The target is the phosphohistidine phosphatase SixA from Truepera, and the starting design is a 70-residue minibinder. All structures and binding outcomes here come from computation, not from experiment.

Target sequence: MITLLLIRHALADEHGPNYPDDSLRPLVDKGHQQAAALAETLSALAINLDRLFTSPYRRALETAEPLASCVATGKLEPLEALADEDYPQLLAELEAQLADGAETVALVGHEPYLSELASLLLVGDPQAVEIDFKKAALMVLTGPLAPGQMSLAMMLPPRVYRRLAKHKG

Starting binder sequence: MSERERLIREFYRKLAEIGPLPDEEFEKELDKVVEEFAKENGISVKEVDSFLLFYPPGLIRPKRRGRRRR

Modelled complex:
């Protein structure tokens, strides 16, 4: 049993000649605000992470940085499989982490990969469903980490969860 | 169907009445809907906020195969 948080990187700068290496494209100011609000929302929901993995691309790393406060160790862990769109490798790596006792894991990554991963876990086929997965949105899956075995617990776009962050209780 | 389930469905019907808006305007309208719904139903704002943890219909849809025209 795992609680898996899927997070699409927040709003990033535009593609173009300024970024000949697309992996270096950063968040814009609004993207940083979205990432900070997401961290505040996890705190408001009392969600503590055992592990926090991110695509090594700058926009994903920057989205994940404020979330490190939700991990007891403060560790932010790059994971190439989140950039390479390699589901078998990603699942194998996550299974190893679960064997070490992790129960709540966050992944920061990209579309369409996160929607395809969610489709695989919810339904058993990465091409079965289409998900409107907004930048900086949080999707929470629960259940056994296996194709078709997980359930959707939450889906929170940033314009909704910013209210939860502002009104802590 | 439970009272909570009915309230959640009613809440999402009211959210759907918020039209397409820029984020700042949507957030202002969301604040109003939460406050009004809590008052109208005699429940706390915190309880209405918990309804936001659910997800609206149509968020996840079957993917269409083999059609790419239009």

The binder's second and third helices lie against a basic helix near the target's C-terminus. Binder Glu27 forms a salt bridge with target Arg162, Asp31 and Asp49 both pair with target Arg163, and Asp23 reaches target Lys30 on another helix. Binder Phe26, Leu30 and Val34 rest against the target's arginines, while Leu52 and Leu53 meet a hydrophobic patch made of target Leu45, Val160 and Leu164. The binder then passes through a loop over target Leu152 and Met155 into a short strand, which runs alongside target residues 127 to 131 and makes backbone hydrogen bonds there.

## Step 1: Asp23Glu

Binder Asp23, in the second helix, forms a salt bridge with target Lys30. Lengthening it to glutamate is expected to leave affinity about the same, so the starting design remains the current lead. Glu23 keeps Lys30 and also reaches target Arg162, while some hydrophobic contacts shift elsewhere. The extra salt bridge may be worth little because water competes well for charges at a surface.

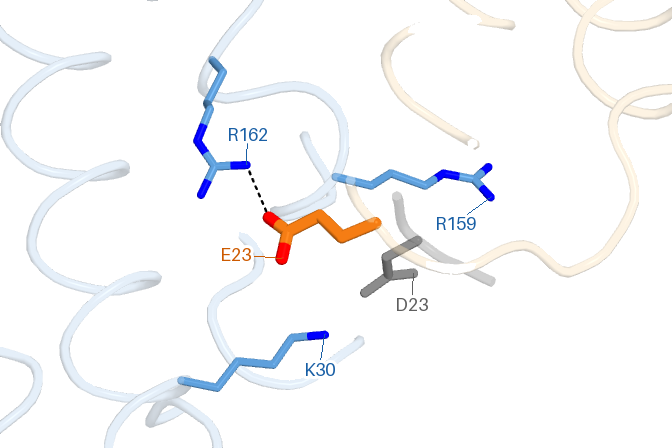
Asp23Glu beside target Lys30, Arg159 and Arg162, with the old side chain in gray, the new one in orange and target residues in blue. Throughout, dashed lines are the polar contacts of just the one model drawn; the text goes by what most predictions agree on, which may be fewer bonds.

## Step 2: Leu52Val

Leu52, in the binder's third helix, nestles against target Val160 and Leu164. Valine here is expected to reduce affinity, and the swap is dropped. The variant has no reliable bound arrangement from which to read contacts. Valine is shorter and branches close to the backbone, so it plausibly fits both the patch and the helix less well.

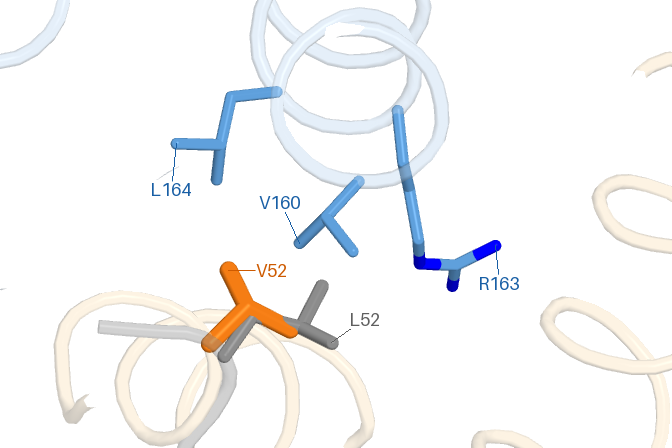
Leu52Val with target Val160, Arg163 and Leu164.

## Step 3: Val34Thr and Leu52Met

Binder Val34 leans on target Arg163, and Leu52 sits on Val160 and Leu164. Together, these swaps are expected to reduce affinity, and neither is kept. The binder's placement becomes uncertain. Threonine adds a hydroxyl to a nonpolar contact and methionine trades a compact branch for a flexible chain; either could be responsible.

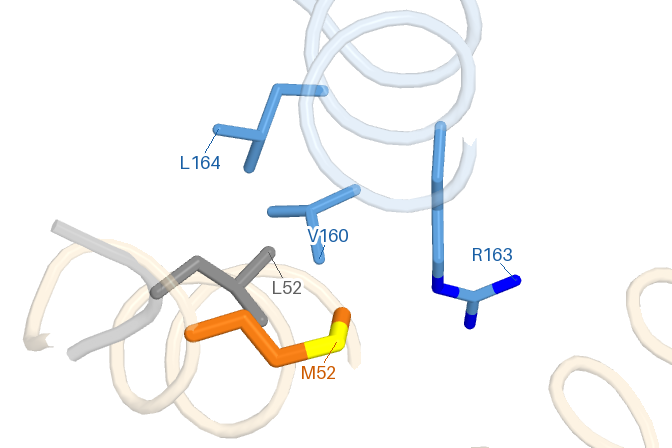
The Leu52Met swap near target Val160, Arg163 and Leu164.

## Step 4: Asp23Gln and Leu30Gly

In the second helix, binder Asp23 pairs with target Lys30 and Leu30 lies along target Arg163. This combination is expected to reduce affinity and is set aside. No convincing complex emerges. Glutamine gives up the negative charge, while glycine removes a packing side chain and tends to loosen helices, but their effects cannot be separated.

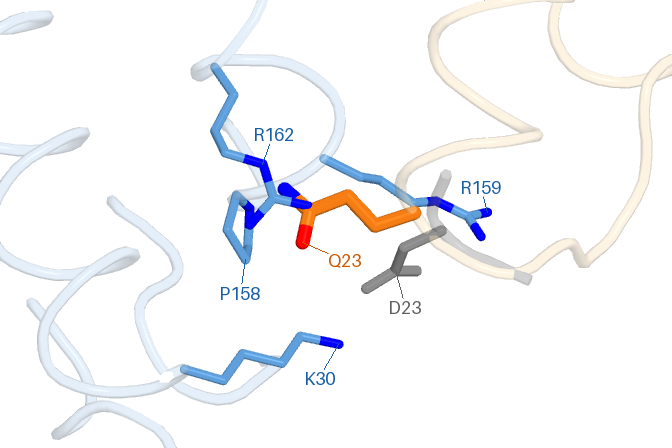
Asp23Gln near target Lys30, Pro158, Arg159 and Arg162, with the variant laid onto the earlier design's pose.

## Step 5: Val34Tyr

Binder Val34 makes a small nonpolar contact with target Arg163. With tyrosine in its place, affinity is expected to fall, so valine stays. The new contacts cannot be assigned with confidence. Aromatic rings often stack well on arginine, but this one is already surrounded by binder side chains, and there may be no room.

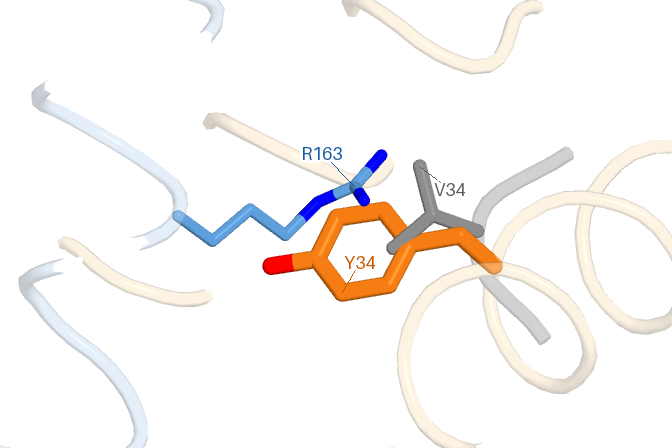
Val34Tyr next to target Arg163.

## Step 6: Phe26Leu and Leu59Tyr

Binder Phe26 covers target Arg159, and Leu59, in the loop before the strand, touches target Met155. The paired swaps are expected to reduce affinity, leaving the current lead unchanged. The variant lacks a dependable docking position. It loses a ring at one site and gains a bulky one at another, and this step alone cannot say which matters.

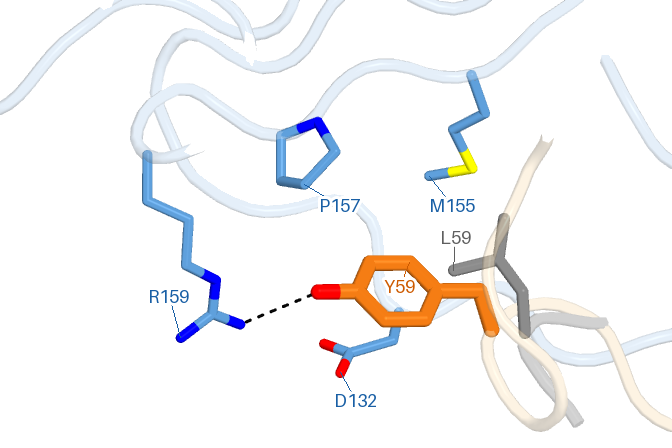
Leu59Tyr among target Asp132, Met155, Pro157 and Arg159.

## Step 7: Asp49Phe

From the third helix, binder Asp49 forms a salt bridge with target Arg163. A phenylalanine is expected to reduce affinity and is not carried forward. Where the binder sits is now unclear. The ring cannot make that salt bridge, and it may also be too large for the space beside the arginine.

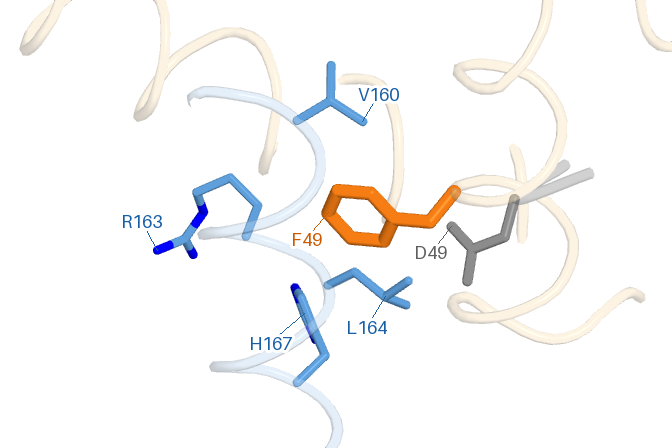
Asp49Phe with target Val160, Arg163, Leu164 and His167.

## Step 8: Lys63Arg

Binder Lys63, just past the strand, lies across target Gln127, Ala128 and Val129, hydrogen bonding to Gln127 and, backbone to backbone, to Ala128. Little change in affinity is expected from arginine, and lysine is retained. Arg63 preserves the Ala128 bond, hydrogen bonds to the Gln127 backbone and rests on Gln127, Val129 and Glu130. Either long, basic side chain seems to serve.

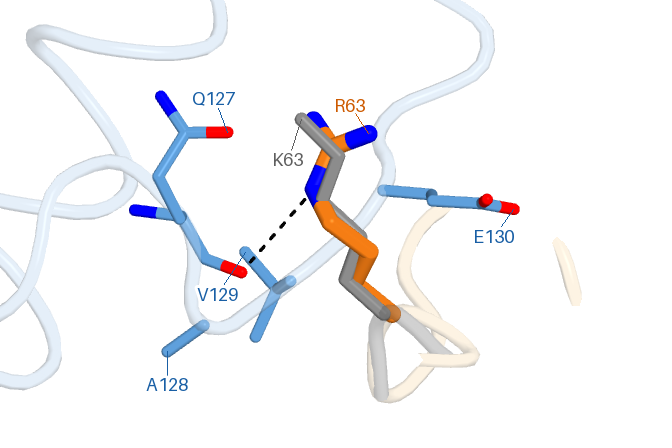
Lys63Arg alongside target Gln127, Ala128, Val129 and Glu130.

## Step 9: Asp49Glu

This swap adds one methylene to binder Asp49, the salt-bridge partner of target Arg163. It is expected to reduce affinity, so aspartate stays. The bound geometry is too uncertain to interpret. Since both phenylalanine and glutamate fare poorly, charge alone seems insufficient: aspartate's short reach probably puts the carboxylate where it is needed.

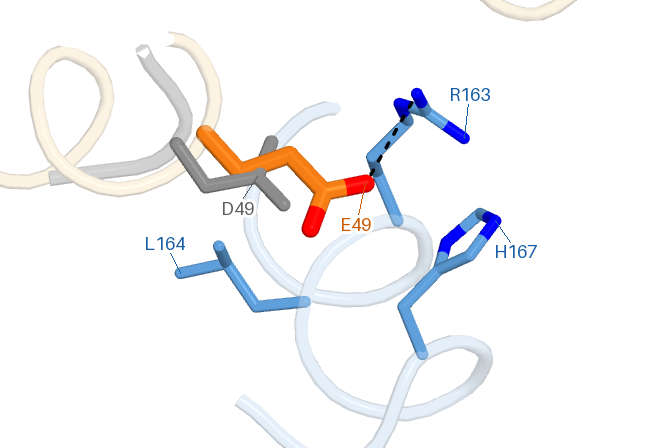
Asp49Glu near target Arg163, Leu164 and His167.

## Step 10: Leu52Tyr

Here tyrosine replaces binder Leu52, which contacts target Val160 and Leu164. Affinity is expected to drop, and the swap is discarded. Again there is no trustworthy complex. With smaller valine and larger tyrosine both unfavorable, and methionine unfavorable as part of a pair, the site appears to suit leucine's particular shape.

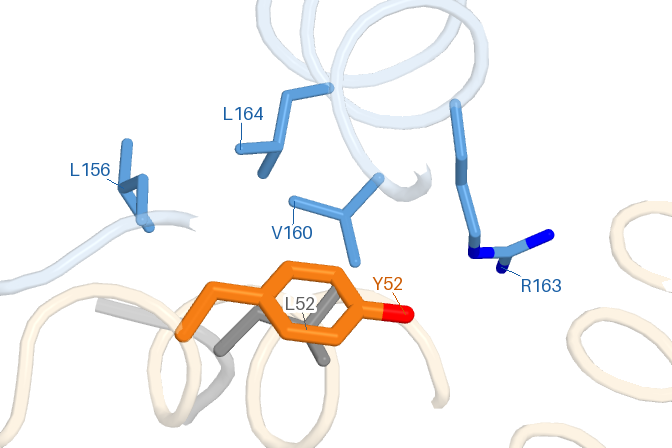
Leu52Tyr with target Leu156, Val160, Arg163 and Leu164.

## Step 11: Pro62Ile

Pro62, in the binder's strand, only grazes target Ala128 and Val129. Isoleucine is expected to have no real effect on affinity and is not adopted. Ile62 finds no lasting partner. Elsewhere, binder Glu27 picks up target Arg159 and Leu59 picks up Pro157, while the Asp23 salt bridge, Ile60's contact with Val129 and Lys63's hydrogen bond to Gln127 lapse. The side chain at 62 seems to contribute little directly.

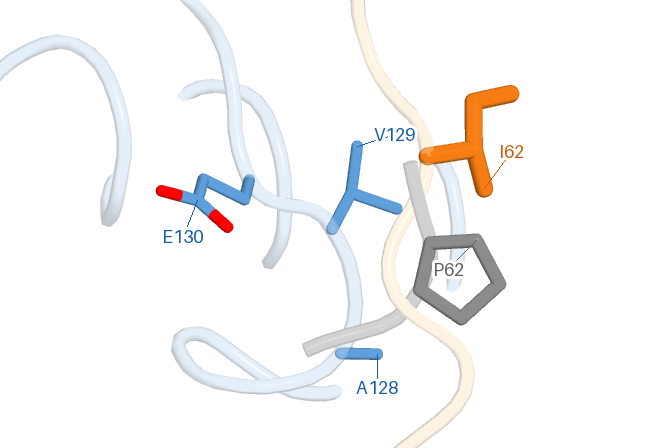
Pro62Ile beside target Ala128, Val129 and Glu130.

## Step 12: Phe26Leu

Binder Phe26, which lies on target Arg159, now becomes leucine with no accompanying swap. This is expected to reduce affinity, so the starting design is still the current lead. The variant has no well-defined binding mode. A flat aromatic face probably suits the arginine better than a smaller aliphatic group does. This swap could account for step 6 by itself, leaving Leu59Tyr unjudged.

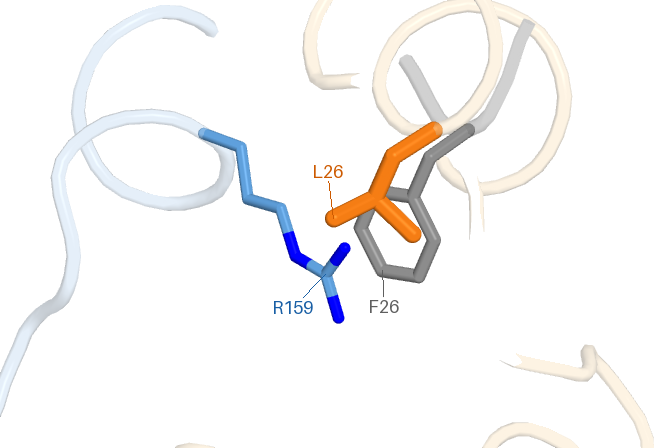
Phe26Leu near target Arg159, with the variant laid onto the earlier design's pose.

## Step 13: Arg13Ala

Arg13 sits in the binder's first helix and has no persistent contact with the target. Trimming it to alanine is expected to enhance affinity greatly, and this variant becomes the current lead. Ala13 makes no steady contact either. Elsewhere, binder Leu30 takes over target Val160 from Leu52, Asp49 meets His167 and Leu53 reaches Leu164. These small shifts do not explain so large a gain. Alanine may stabilize the helix, or losing a positive charge may ease the approach to a basic surface.

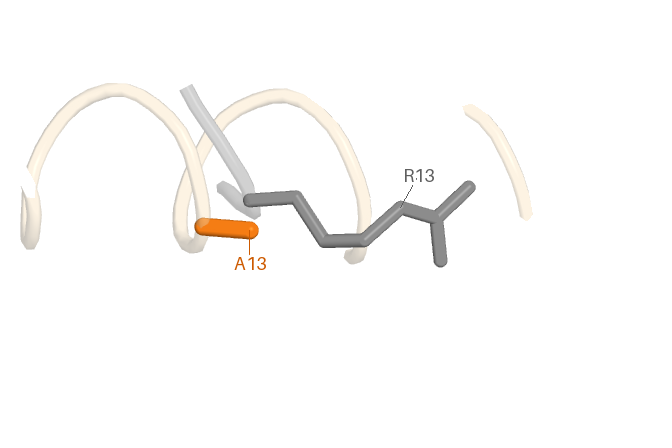
Arg13Ala, with no target residue close enough to be drawn.

## Step 14: Leu59Ser

Binder Leu59 rests on target Met155 from the loop. With serine there, affinity is expected to hold steady, and the current lead keeps leucine. Ser59 still touches Met155 and gains a backbone hydrogen bond with target Asp132, while binder Leu53 gains one with the Met155 backbone. Better main-chain pairing may offset the lost hydrophobic surface.

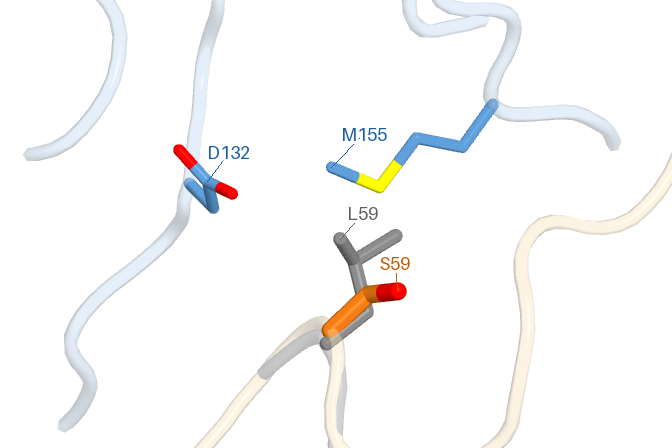
Leu59Ser with target Asp132 and Met155.

## Step 15: Tyr55Pro

In the current lead, binder Tyr55 lies in the loop after the third helix, against target Leu152 and Met155. Proline is expected to enhance affinity, and it joins Ala13 in the new current lead. Pro55 contacts target Leu152, Ala153 and Met154. Its compact ring likely sits snugly on this stretch, and its restricted backbone may hold the loop in a shape ready to bind.

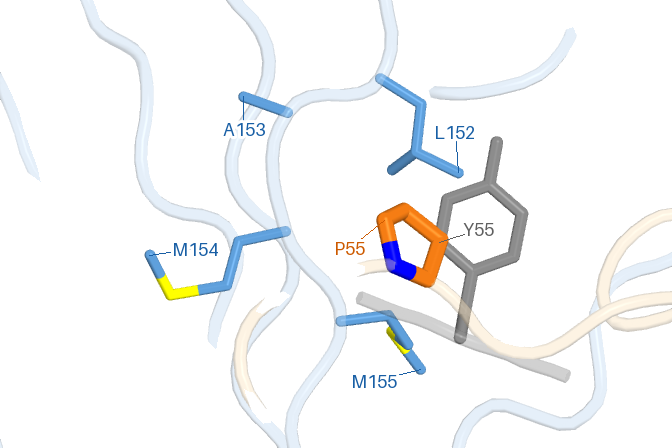
Tyr55Pro against target Leu152, Ala153, Met154 and Met155.

## Step 16: Phe26Trp and Leu59Ser

Binder Phe26 covers target Arg159, and Leu59 now touches target Ile131 as well as Met155. The two swaps together are expected to enhance affinity, and both enter the current lead. Trp26 spans target Arg159 and Val160. Ser59 keeps Met155, and the backbone bonds seen in step 14 return. Serine alone was neutral there, which points toward the broader aromatic ring, but tryptophan is not tested alone and Pro55 has arrived since, so the credit stays with the pair.

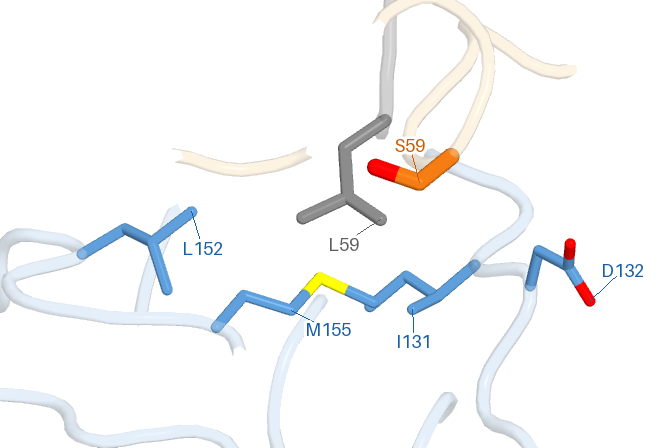
The Leu59Ser swap among target Ile131, Asp132, Leu152 and Met155.

## Step 17: Gly66Ser

Gly66 lies in the binder's C-terminal tail, with no regular partner on the target. Serine is expected to leave affinity essentially unchanged and is not kept. Ser66 likewise forms no stable contact, as might be anticipated for a small change in a tail that is probably flexible.

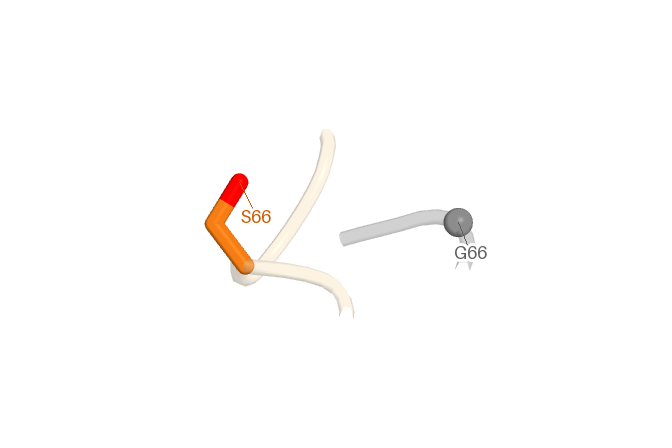
Gly66Ser, with the old binder laid onto the new pose and no target residue near enough to be drawn.

## Step 18: Lys46Arg

Lys46, in the binder's third helix, does not consistently touch the target. Arginine is expected to give much the same affinity, so the current lead stands. Arg46 does reach target His167, but a contact with this loop near the end of the chain is probably too peripheral to add much.

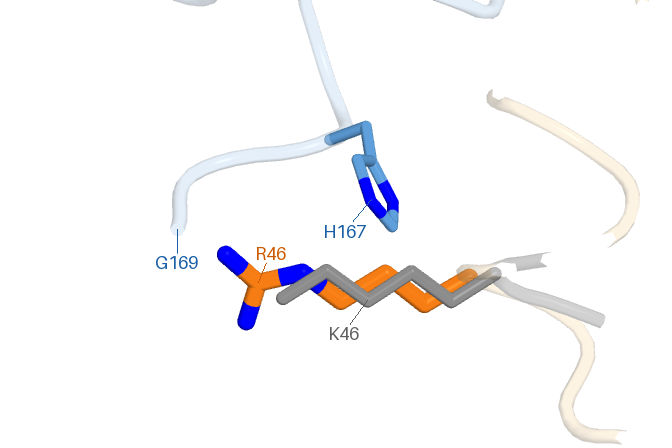
Lys46Arg near target His167 and Gly169.

## What this target wants

The best design overall is the one from step 16, carrying Arg13Ala, Phe26Trp, Tyr55Pro and Leu59Ser. Its modelled interface is confident, and it is expected to bind much more tightly than the starting design.

Final binder sequence: MSERERLIREFYAKLAEIGPLPDEEWEKELDKVVEEFAKENGISVKEVDSFLLFPPPGSIRPKRRGRRRR

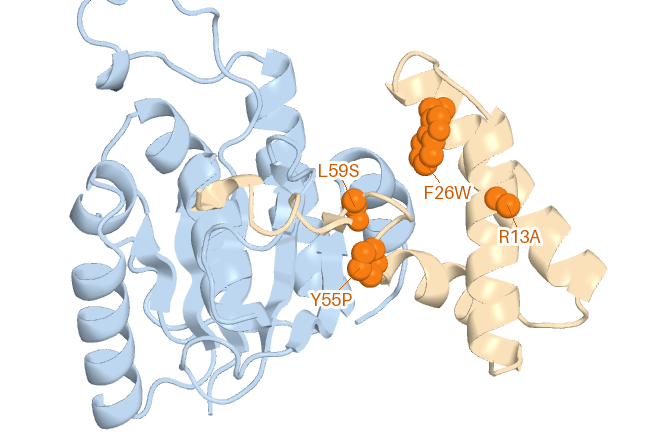
The final complex, with the target in pale blue, the binder in pale orange and the side chains that differ from the start as orange spheres.

The predictions favor a binder that meets the target's basic helix with both acids and well-fitted nonpolar groups. Binder Glu27 pairs with target Arg162, and Asp31 and Asp49 with Arg163. Position 49 prefers aspartate specifically, whereas 23, facing target Lys30, accepts either acid. Position 26 wants an aromatic ring over target Arg159. Leu30 and a compact Val34 flank Arg163, and leucines at 52 and 53 cover the hydrophobic patch around target Leu164.

Along the target's strands, the predictions favor proline at 55 and tolerate a small residue at 59. Binder residues 53, 59, 61 and 63 make backbone bonds with target Met155, Asp132, Glu130 and Ala128, respectively, with Ile60 lying on Val129, Ile131 and Met155. Lysine and arginine both suit 63. Away from the interface, alanine is strongly preferred to arginine at 13, so residues that never steadily touch the target deserve attention too.

The changes to avoid, on these predictions, are resizing Leu52, enlarging Val34, lengthening Asp49 or making it aromatic, and giving up the ring at 26. Extra contacts at the rim, such as those of Glu23 and Arg46, bring no expected gain in affinity.